A tryptophan in a loop between two helices is the landmark of this site, with glutamates, a lysine and aliphatic side chains around it. The target is a helix-turn-helix protein from Paenibacillaceae, possibly just one domain of it, and the binder is an antibody Fv.

Target sequence: MKSWSEKKKELKSIDPKRMNELEAVAQLVNAIHQRRVELGWTQKELAVKVGLHQESIARIENGGSIPRLDTVFKLALALGMKLSLHGMEEAASASVG

Starting design: VH: QVQLVQSGAEVKKPGASVKVSCKAFGYTFTNYFIHWVRQAPGQGLEWVGWINISNGNTNYAQKFQGRVTMTRDTSISTAYMELSRLRSDDTAVYYCARHDVDDKGKEIWGQGTMVTVSS VL: DIQMTQSPSSVSASVGDRVTIACRASESIYIILNWYQQRPGKAPQLLIYAADFLQSGVPSRFSGSGSGTDFTLTINSLQPEDFATYYCQQLVRYPSTFGGGTKLEIK

In silico complex, binder last:
């Protein structure tokens, strides 16, 4: 039977898919942060507009928590942003490095 | 006390360029944007664009794209707006404004810089 | 571009009056609307942001309301220093655009 410590070591062997997920979340959170700053809003003011605690905004922006998708949509709507998904453009060559 | 002081009035001929400066005093060192807004004599307000002081990223209104450049020099706490290929309808007062998003954040405007373009 | 239409273009009022200024956007801007005051010969000053948040230092006689396309600035109990021109601004889409202004004059 594997200990929790042993299972955590196995999970540290994160494949490239997990790294892509974390990068996408970081970019999304940064876009939200930059938009709030662009508008001149404080974290508290944004929190009021979306019905969250300021601490939740702070944790999201500082990387202390990964926001739920419904939270992301609430933040985006309050900031006048639109979220959309786009397909990745295929490389011109099929070769791989 | 935070204050934005702009460079003095300028008279230019069509086809020339102008570079307006906006110097900040009494800084906090947090994230902020400088917005540039102009106002032709007797007219309303028109947004020119913004610069993110932290990273230098810019966003320009399309009508100025290709003619406007916004820069900053953080060593002297100064933002710049340069407008090239001037024409008479560029005659306006040009304002810089700061958004400070810290708990003490207030929007602060420079005094304006009159740019007159005449032949 | 999002068109911002202010009404009225001018209004005459007396000290102590209540004044309402309207701003209509050509498409939904949610709550991303600012109100500015500009006194003659001076730079504009932010009054209201996010449709209804009062900027620090702005007297409580100023208030904003609205969402979507229809927004209102209200001044309760007009004071002599309130005679100025007022502008709304949307910050949802580039270019950011202002309304044409409302000049508030003493009667």
């Amino acid at each position: 039977m594997k200990s929790w410590s042993e299972k955590k070591k196995e999970l540290k062997s994160i494949d490239p898919k997990r790294m892509n997920e974390l990068e996408a979340v970081a970019q999304l959170v940064n876009a939200i942060h930059q938009r709030r700053v662009e508008l001149g809003w404080t974290q508290k003011e944004l929190a009021v507009k979306v019905g969250l605690h300021q601490e939740s905004i702070a944790r999201i922006e500082n990387g202390g928590s990964i926001p739920r998708l419904d939270t992301v949509f609430k933040l985006a709507l309050a900031l006048g942003m639109k979220l959309s998904l786009h397909g990745m453009e295929e490389a011109a060559s099929a070769s791989v490095g | 006390q935070v204050q934005l002081v702009q460079s003095g009035a300028e008279v230019k001929k069509p086809g020339a360029s102008v570079k307006v400066s906006c110097k900040a005093f009494g800084y906090t060192f947090t994230n902020y944007f400088i917005h540039w807004v102009r106002q032709a004599p007797g007219q309303g307000l028109e947004w020119v664009g913004w610069i993110n002081i932290s990273n230098g990223n810019t966003n320009y209104a399309q009508k100025f794209q290709g003619r406007v450049t916004m820069t900053r020099d953080t060593s002297i706490s100064t933002a710049y707006m340069e407008l090239s290929r001037l024409r008479s309808d560029d005659t306006a007062v040009y304002y810089c404004a700061r958004h400070d998003v810290d708990d003490k954040g207030k929007e602060i405007w420079g005094q304006g810089t009159m740019v007159t373009v005449s032949s | 571009d999002i068109q911002m239409t202010q009404s009225p273009s001018s209004v005459s009022a007396s000290v102590g009056d209540r004044v309402t200024i309207a701003c209509r956007a050509s498409e939904s801007i949610y709550i991303i609307l600012n109100w500015y005051q500009q006194r003659p010969g001076k730079a504009p000053q932010l009054l209201i942001y996010a449709a209804d948040f009062l900027q620090s230092g702005v007297p409580s006689r100023f208030s904003g309301s609205g969402s979507g396309t229809d927004f209102t600035l209200t001044i309760n109990s007009l004071q002599p220093e309130d005679f100025a021109t007022y502008y709304c601004q949307q910050l949802v889409r580039y270019p950011s655009t202002f309304g044409g202004g409302t000049k508030l004059e003493i009667k």

Every structure here is predicted, and every binding outcome is computed from those structures rather than measured. Residues are numbered sequentially along each chain, not by an antibody scheme. Each step mutates the template, meaning the best design so far.

## Step 1: Neighbouring isoleucines

Q: Light-chain I31 touches target K49, and light-chain I32 nestles against target L39, W41 and L79. What do I31L and I32M do?

A: They are predicted to weaken binding, so the template stays. No reliable pose emerges. Both replacements are hydrophobic, which suggests that shape matters at one or both positions.

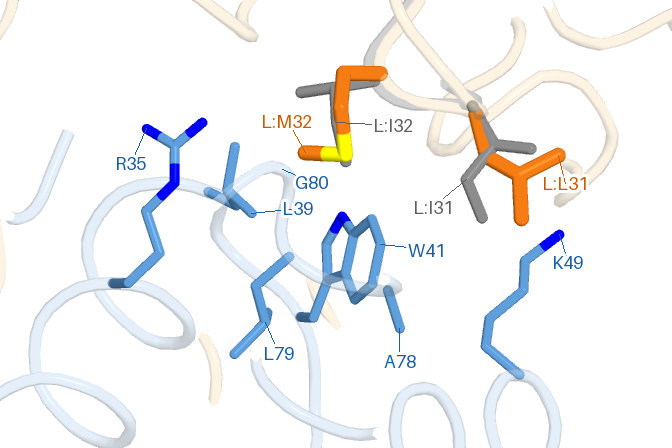
Light-chain I31L and I32M near target L39, W41, K49 and L79, with old side chains gray, new ones orange and target residues blue. In every panel, a dashed line is a polar contact in that particular model; a bond that most other predictions lack is treated as absent in the text.

## Step 2: Tryptophan and valine

Q: Heavy-chain W50 lies against target E38 and hydrogen-bonds to it, while heavy-chain V101 meets target V37 and G40. How do W50Y and V101M fare?

A: Predicted affinity falls sharply, and the pair is dropped. The new contacts are uncertain, but flexible methionine may fit poorly where compact, beta-branched valine sits.

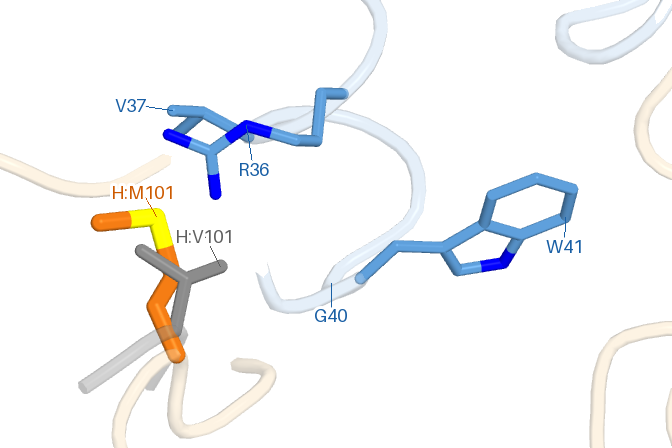
Heavy-chain V101M beside target V37 and G40.

## Step 3: Smaller side chains

Q: Light-chain Y30 rests on target L77. Light-chain L91 touches target L39 and hydrogen-bonds through its backbone to target R35. What follows from Y30N and L91G?

A: The pair is predicted to be harmless but brings no gain, so it is not kept. Light-chain N30 hydrogen-bonds to the backbone of target L77. Light-chain G91 loses target L39 but keeps the bond to target R35, which the light-chain V92 backbone now also engages. New polar contacts may offset lost packing.

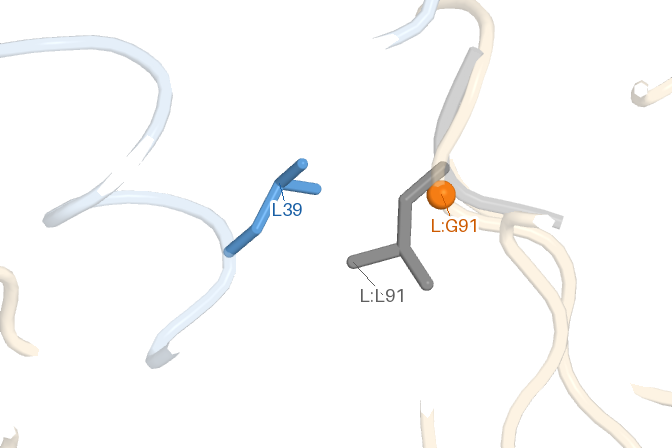
Light-chain L91G next to target L39.

## Step 4: One ring removed, another added

Q: Heavy-chain F33 covers target V37 and E38, and light-chain D52 forms a salt bridge with target K49. What happens with F33A and D52W?

A: They are predicted to be very harmful and are discarded. The antibody cannot be placed confidently. Losing either the phenyl ring or the negative charge could be responsible.

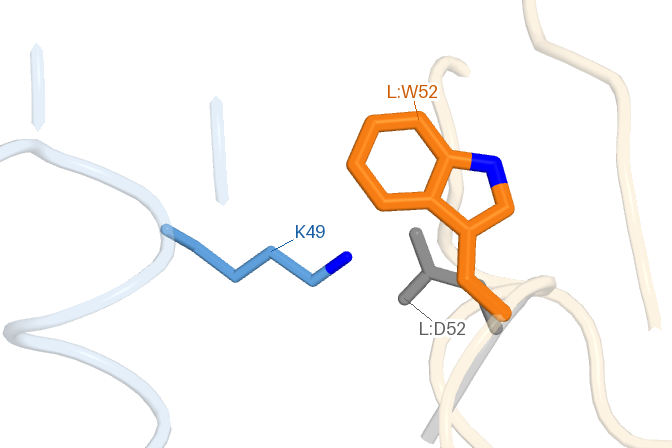
Light-chain D52W near target K49, overlaid on the template's pose.

## Step 5: Proline and valine

Q: Light-chain F53 lies across target E45, V48 and K49, while light-chain L91 contacts target R35 and L39. Where do F53P and L91V lead?

A: Predicted affinity falls, and the template stands. No dependable structure results. Proline may distort CDR-L2 while removing its aromatic surface, though the shorter valine could contribute.

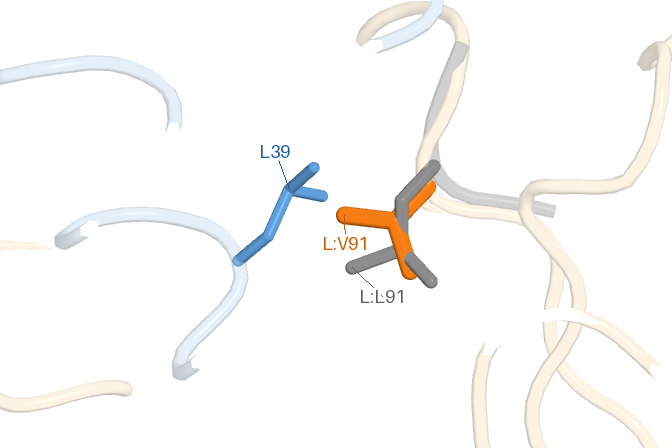
Light-chain L91V beside target L39.

## Step 6: Leucine in both chains

Q: Heavy-chain F33 meets target V37 and E38, and light-chain I32 meets target L39, W41 and L79. What comes of F33L and I32L?

A: The mutations are predicted to weaken binding and are left behind. The pose is uncertain. Leucine is neither flat nor beta-branched, so it may fit one or both surfaces less closely.

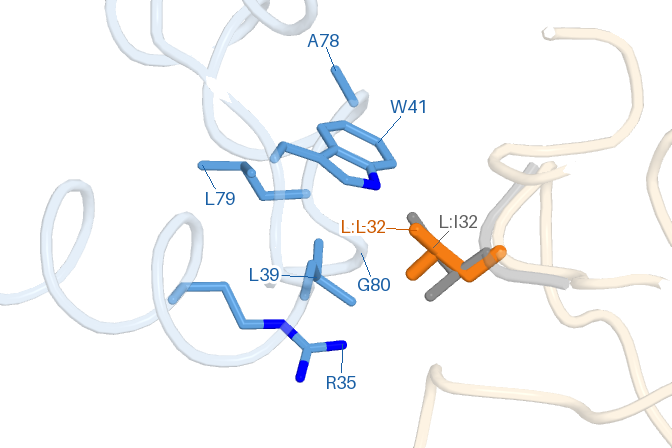
Light-chain I32L among target L39, W41 and L79.

## Step 7: Polar to aliphatic

Q: Light-chain Y49, a framework residue, touches target W41 and E45 and hydrogen-bonds to the latter. Light-chain D52 pairs with target K49. How do Y49V and D52I compare?

A: Predicted affinity falls steeply, so neither is kept. No trustworthy pose is found. Neither new side chain can hydrogen-bond or carry charge, which probably leaves target E45 and K49 short of partners.

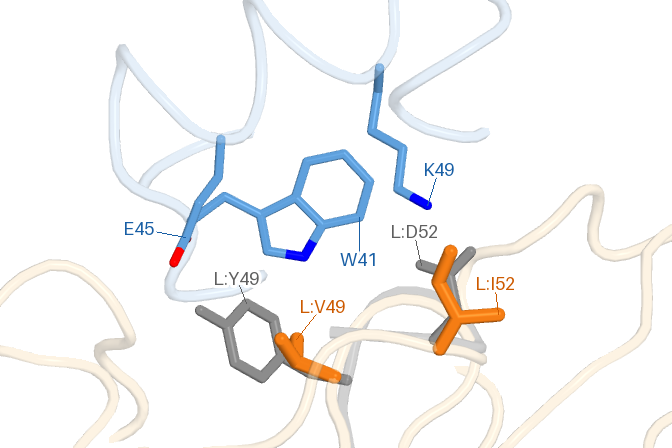
Light-chain Y49V and D52I on the template's pose, with target W41, E45 and K49.

## Step 8: Nonpolar to polar

Q: Heavy-chain F33 leans on target V37 and E38. Light-chain A50 sits against target W41, its backbone hydrogen-bonded to target K49. What about F33N and A50D?

A: They are predicted to weaken binding greatly and are set aside. The contacts are unresolved, but polar groups plausibly suit these packing positions poorly.

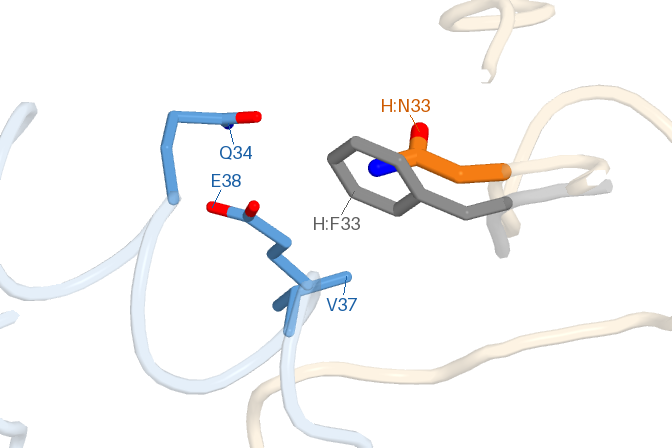
Heavy-chain F33N near target Q34, V37 and E38, placed on the template's pose.

## Step 9: Methionine and aspartate

Q: Light-chain F53 spans target E45, V48 and K49, and light-chain L91 adjoins target R35 and L39. What is the effect of F53M and L91D?

A: The pair is predicted to be highly harmful, leaving the template unchanged. No convincing complex forms in the model. Aspartate might pair with target R35, but burying its charge by target L39, or losing the ring, may cost more.

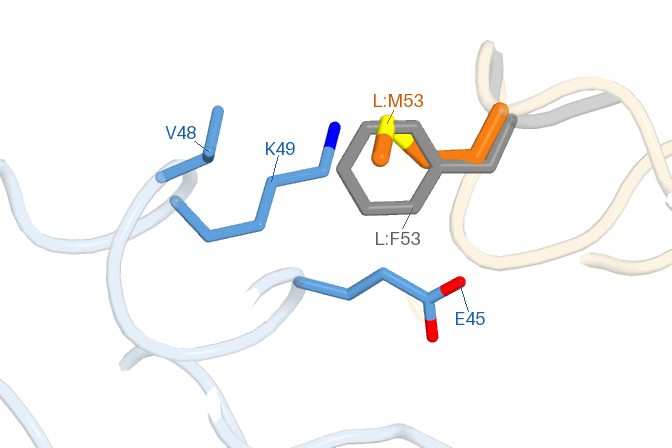
Light-chain F53M beside target E45, V48 and K49.

## Step 10: A phenylalanine in each chain

Q: Heavy-chain F33 touches target V37 and E38, and light-chain F53 touches target E45, V48 and K49. How do F33R and F53L fare?

A: Predicted affinity falls a long way, and both are dropped. With no reliable pose, one can only infer that a possible attraction to target E38 does not repay the lost aromatic packing.

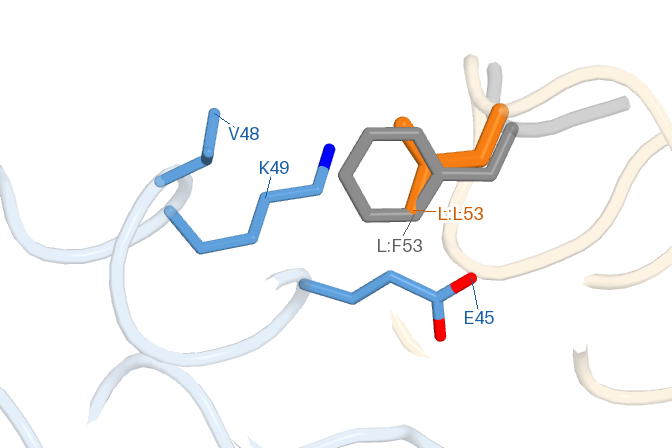
Light-chain F53L with target E45, V48 and K49.

## Step 11: Lysine and asparagine

Q: Heavy-chain H99 in CDR-H3 rests on target G40. Light-chain Y49 contacts target W41 and hydrogen-bonds to target E45. What do H99K and Y49N do?

A: They are predicted to strengthen binding and enter the template. Heavy-chain K99 adds a hydrogen bond to the target G40 backbone and a salt bridge to target E45. Light-chain N49 and Q55 both hydrogen-bond to that glutamate. Light-chain I31 gains contact with target W41, while light-chain F53 loses target K49. The richer polar network probably helps, though neither mutation can be credited alone.

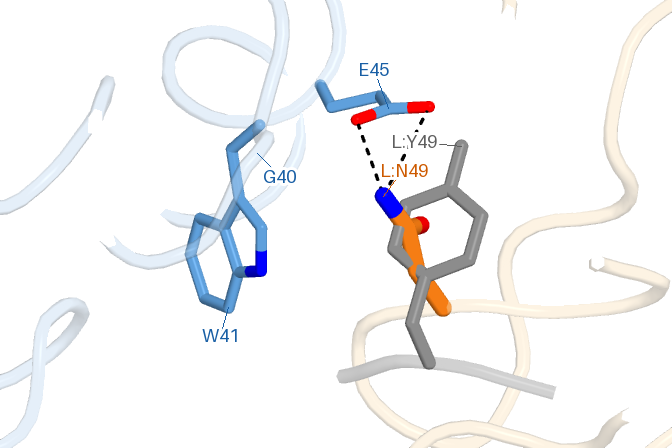
Light-chain Y49N near target G40, W41 and E45.

## Step 12: Further along CDR-H3

Q: Heavy-chain D103 hydrogen-bonds to target Q54, and heavy-chain G105 just grazes target T42. What follows from D103Y and G105S?

A: They are predicted to weaken binding severely and are rejected. The binding geometry is unclear. Aspartate and glycine often support turns, so replacing them may reshape the loop.

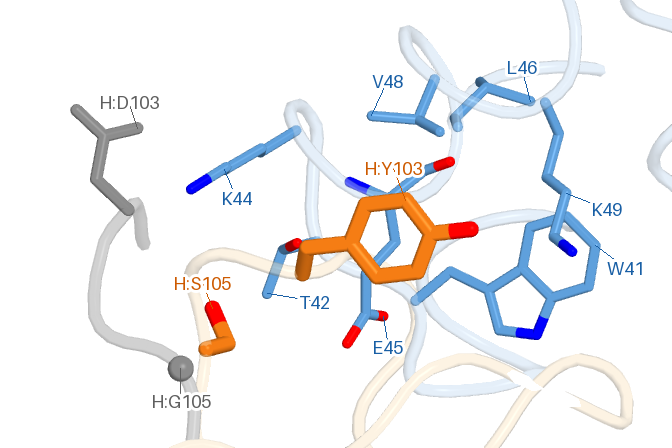
Heavy-chain D103Y and G105S overlaid on the template's pose, with target T42, K44 and E45.

## Step 13: Isoleucine and histidine

Q: Heavy-chain V101 touches target V37, while light-chain Y94 lies against target E38 and hydrogen-bonds to it. Where do V101I and Y94H lead?

A: Predicted affinity rises, and both carry forward. Isoleucine keeps the contact with target V37, and histidine keeps the hydrogen bond. Heavy-chain K99 now reaches target L39, light-chain N49 bonds to the target G40 backbone, and light-chain F53 regains target K49. Keeping a beta branch and a hydrogen-bond donor while adjusting their sizes may let the interface settle closer.

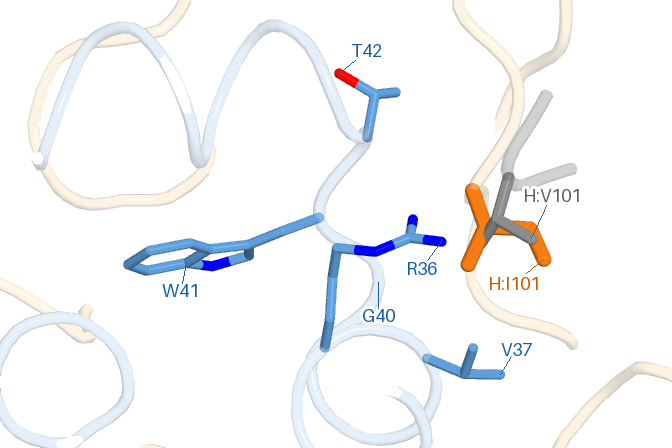
Heavy-chain V101I beside target V37 and G40.

## Step 14: A charge and a hydroxyl

Q: Heavy-chain K99 lies along target L39 and G40, and light-chain F53 along target E45, V48 and K49. What happens with K99I and F53Y?

A: The pair is predicted to be very harmful and is not adopted. No pose is reliable. Isoleucine lacks lysine's reach and charge, and tyrosine's hydroxyl may crowd its neighbours; either could matter.

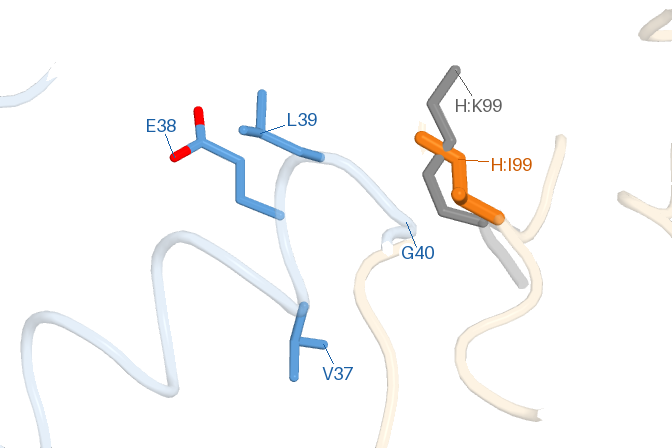
Heavy-chain K99I near target L39 and G40.

## Step 15: An amide and an acid

Q: Heavy-chain W50 both touches and hydrogen-bonds to target E38, and light-chain I31 contacts target W41 and K49. What comes of W50N and I31D?

A: They are predicted to be helpful and join the template. Heavy-chain N50 keeps the hydrogen bond without the bulky ring, and light-chain D31 forms a salt bridge with target K49. Heavy-chain K99 loses target L39, and light-chain N49 loses its bond to target G40. The new charge pair may outweigh those losses, although its effect is not isolated.

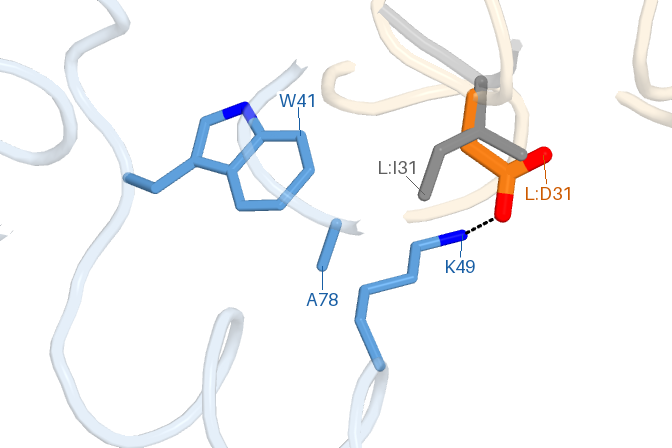
Light-chain I31D with target W41, K49 and A78.

## Step 16: An isoleucine in each chain

Q: Heavy-chain I101 meets target V37, and light-chain I32 meets target L39, W41 and L79. How do I101L and I32D compare?

A: Predicted affinity falls heavily, so the template holds. The new contacts cannot be established. A charge in that hydrophobic patch is probably costly, and leucine also removes the heavy-chain beta branch.

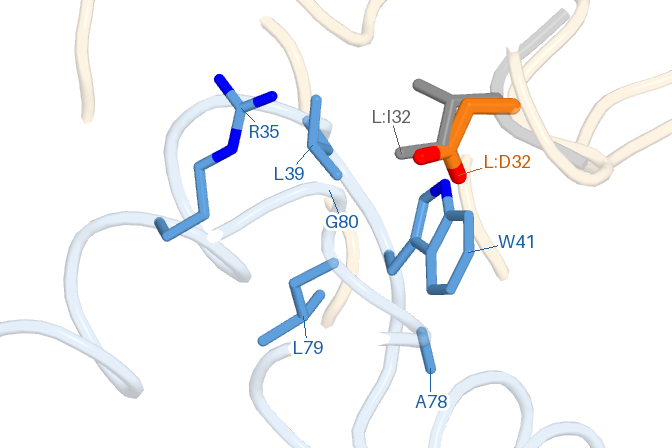
Light-chain I32D on the template's pose, among target L39, W41 and L79.

## Step 17: Asparagine and glycine

Q: Light-chain F53 covers target E45, V48 and K49, while light-chain L91 now offers only its backbone bond to target R35. What about F53N and L91G?

A: They are predicted to weaken binding greatly and are discarded. The model gives no firm placement. Since L91G is tolerated in step 3, the lost ring is the likelier cause, though the template and partner mutation differ.

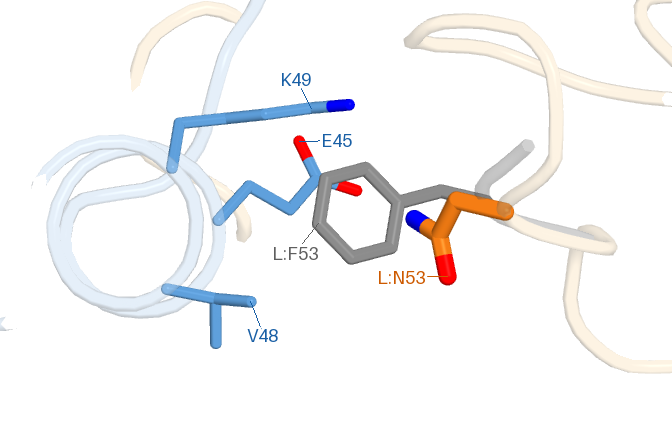
Light-chain F53N near target E45, V48 and K49, laid onto the template's pose.

## Step 18: A pair of glutamates

Q: Light-chain Y30 now touches target G80, and the light-chain V92 backbone hydrogen-bonds to target R35. What do Y30E and V92E do?

A: Predicted affinity falls sharply, and neither is retained. The pose shifts: light-chain E30 only brushes target L77, while light-chain E92 keeps the backbone bond and touches target G80. Neither gains a salt bridge, so the charges may shed water without compensation.

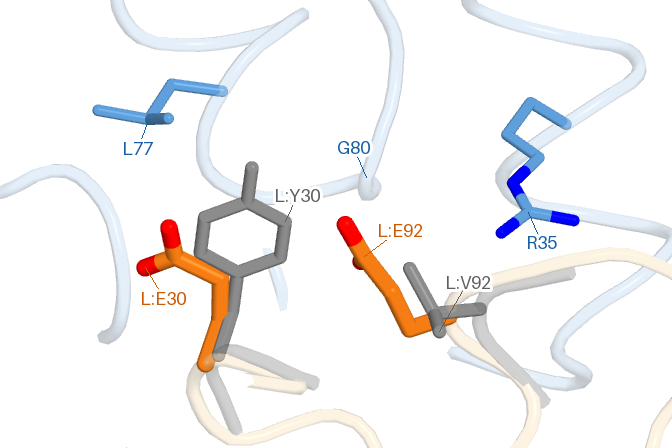
Light-chain Y30E and V92E near target R35, L77 and G80.

## What this target wants

The best design comes from step 15. It carries heavy-chain W50N, H99K and V101I with light-chain I31D, Y49N and Y94H. Its predicted affinity is far above that of the start, and its interface is modelled with moderate confidence.

Final design: VH: QVQLVQSGAEVKKPGASVKVSCKAFGYTFTNYFIHWVRQAPGQGLEWVGNINISNGNTNYAQKFQGRVTMTRDTSISTAYMELSRLRSDDTAVYYCARKDIDDKGKEIWGQGTMVTVSS VL: DIQMTQSPSSVSASVGDRVTIACRASESIYDILNWYQQRPGKAPQLLINAADFLQSGVPSRFSGSGSGTDFTLTINSLQPEDFATYYCQQLVRHPSTFGGGTKLEIK

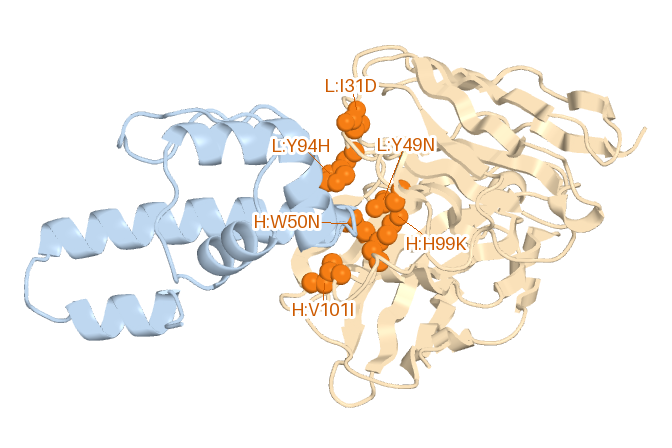
The whole final complex, with the target pale blue, the binder pale orange and side chains that differ from the start as orange spheres.

Because every step pairs two mutations, single-position preferences are inferences. For packing, the predictions favor phenylalanine at heavy-chain 33 over target V37 and E38, and at light-chain 53 over target E45, V48 and K49. They also favor light-chain I32 against target L39, W41 and L79, small light-chain A50 beside target W41, and a beta-branched residue at heavy-chain 101.

Around that core, the predictions favor polar partners: light-chain D31 and D52 for target K49, light-chain N49 for target E45, and heavy-chain N50 with light-chain H94 for target E38. Heavy-chain K99 lies by target G40, and the CDR-L3 backbone holds target R35.

They disfavor replacing either phenylalanine, putting acids at light-chain 32, 50 or 91 or at 30 and 92 together, removing light-chain D52, and changing heavy-chain D103 and G105 together.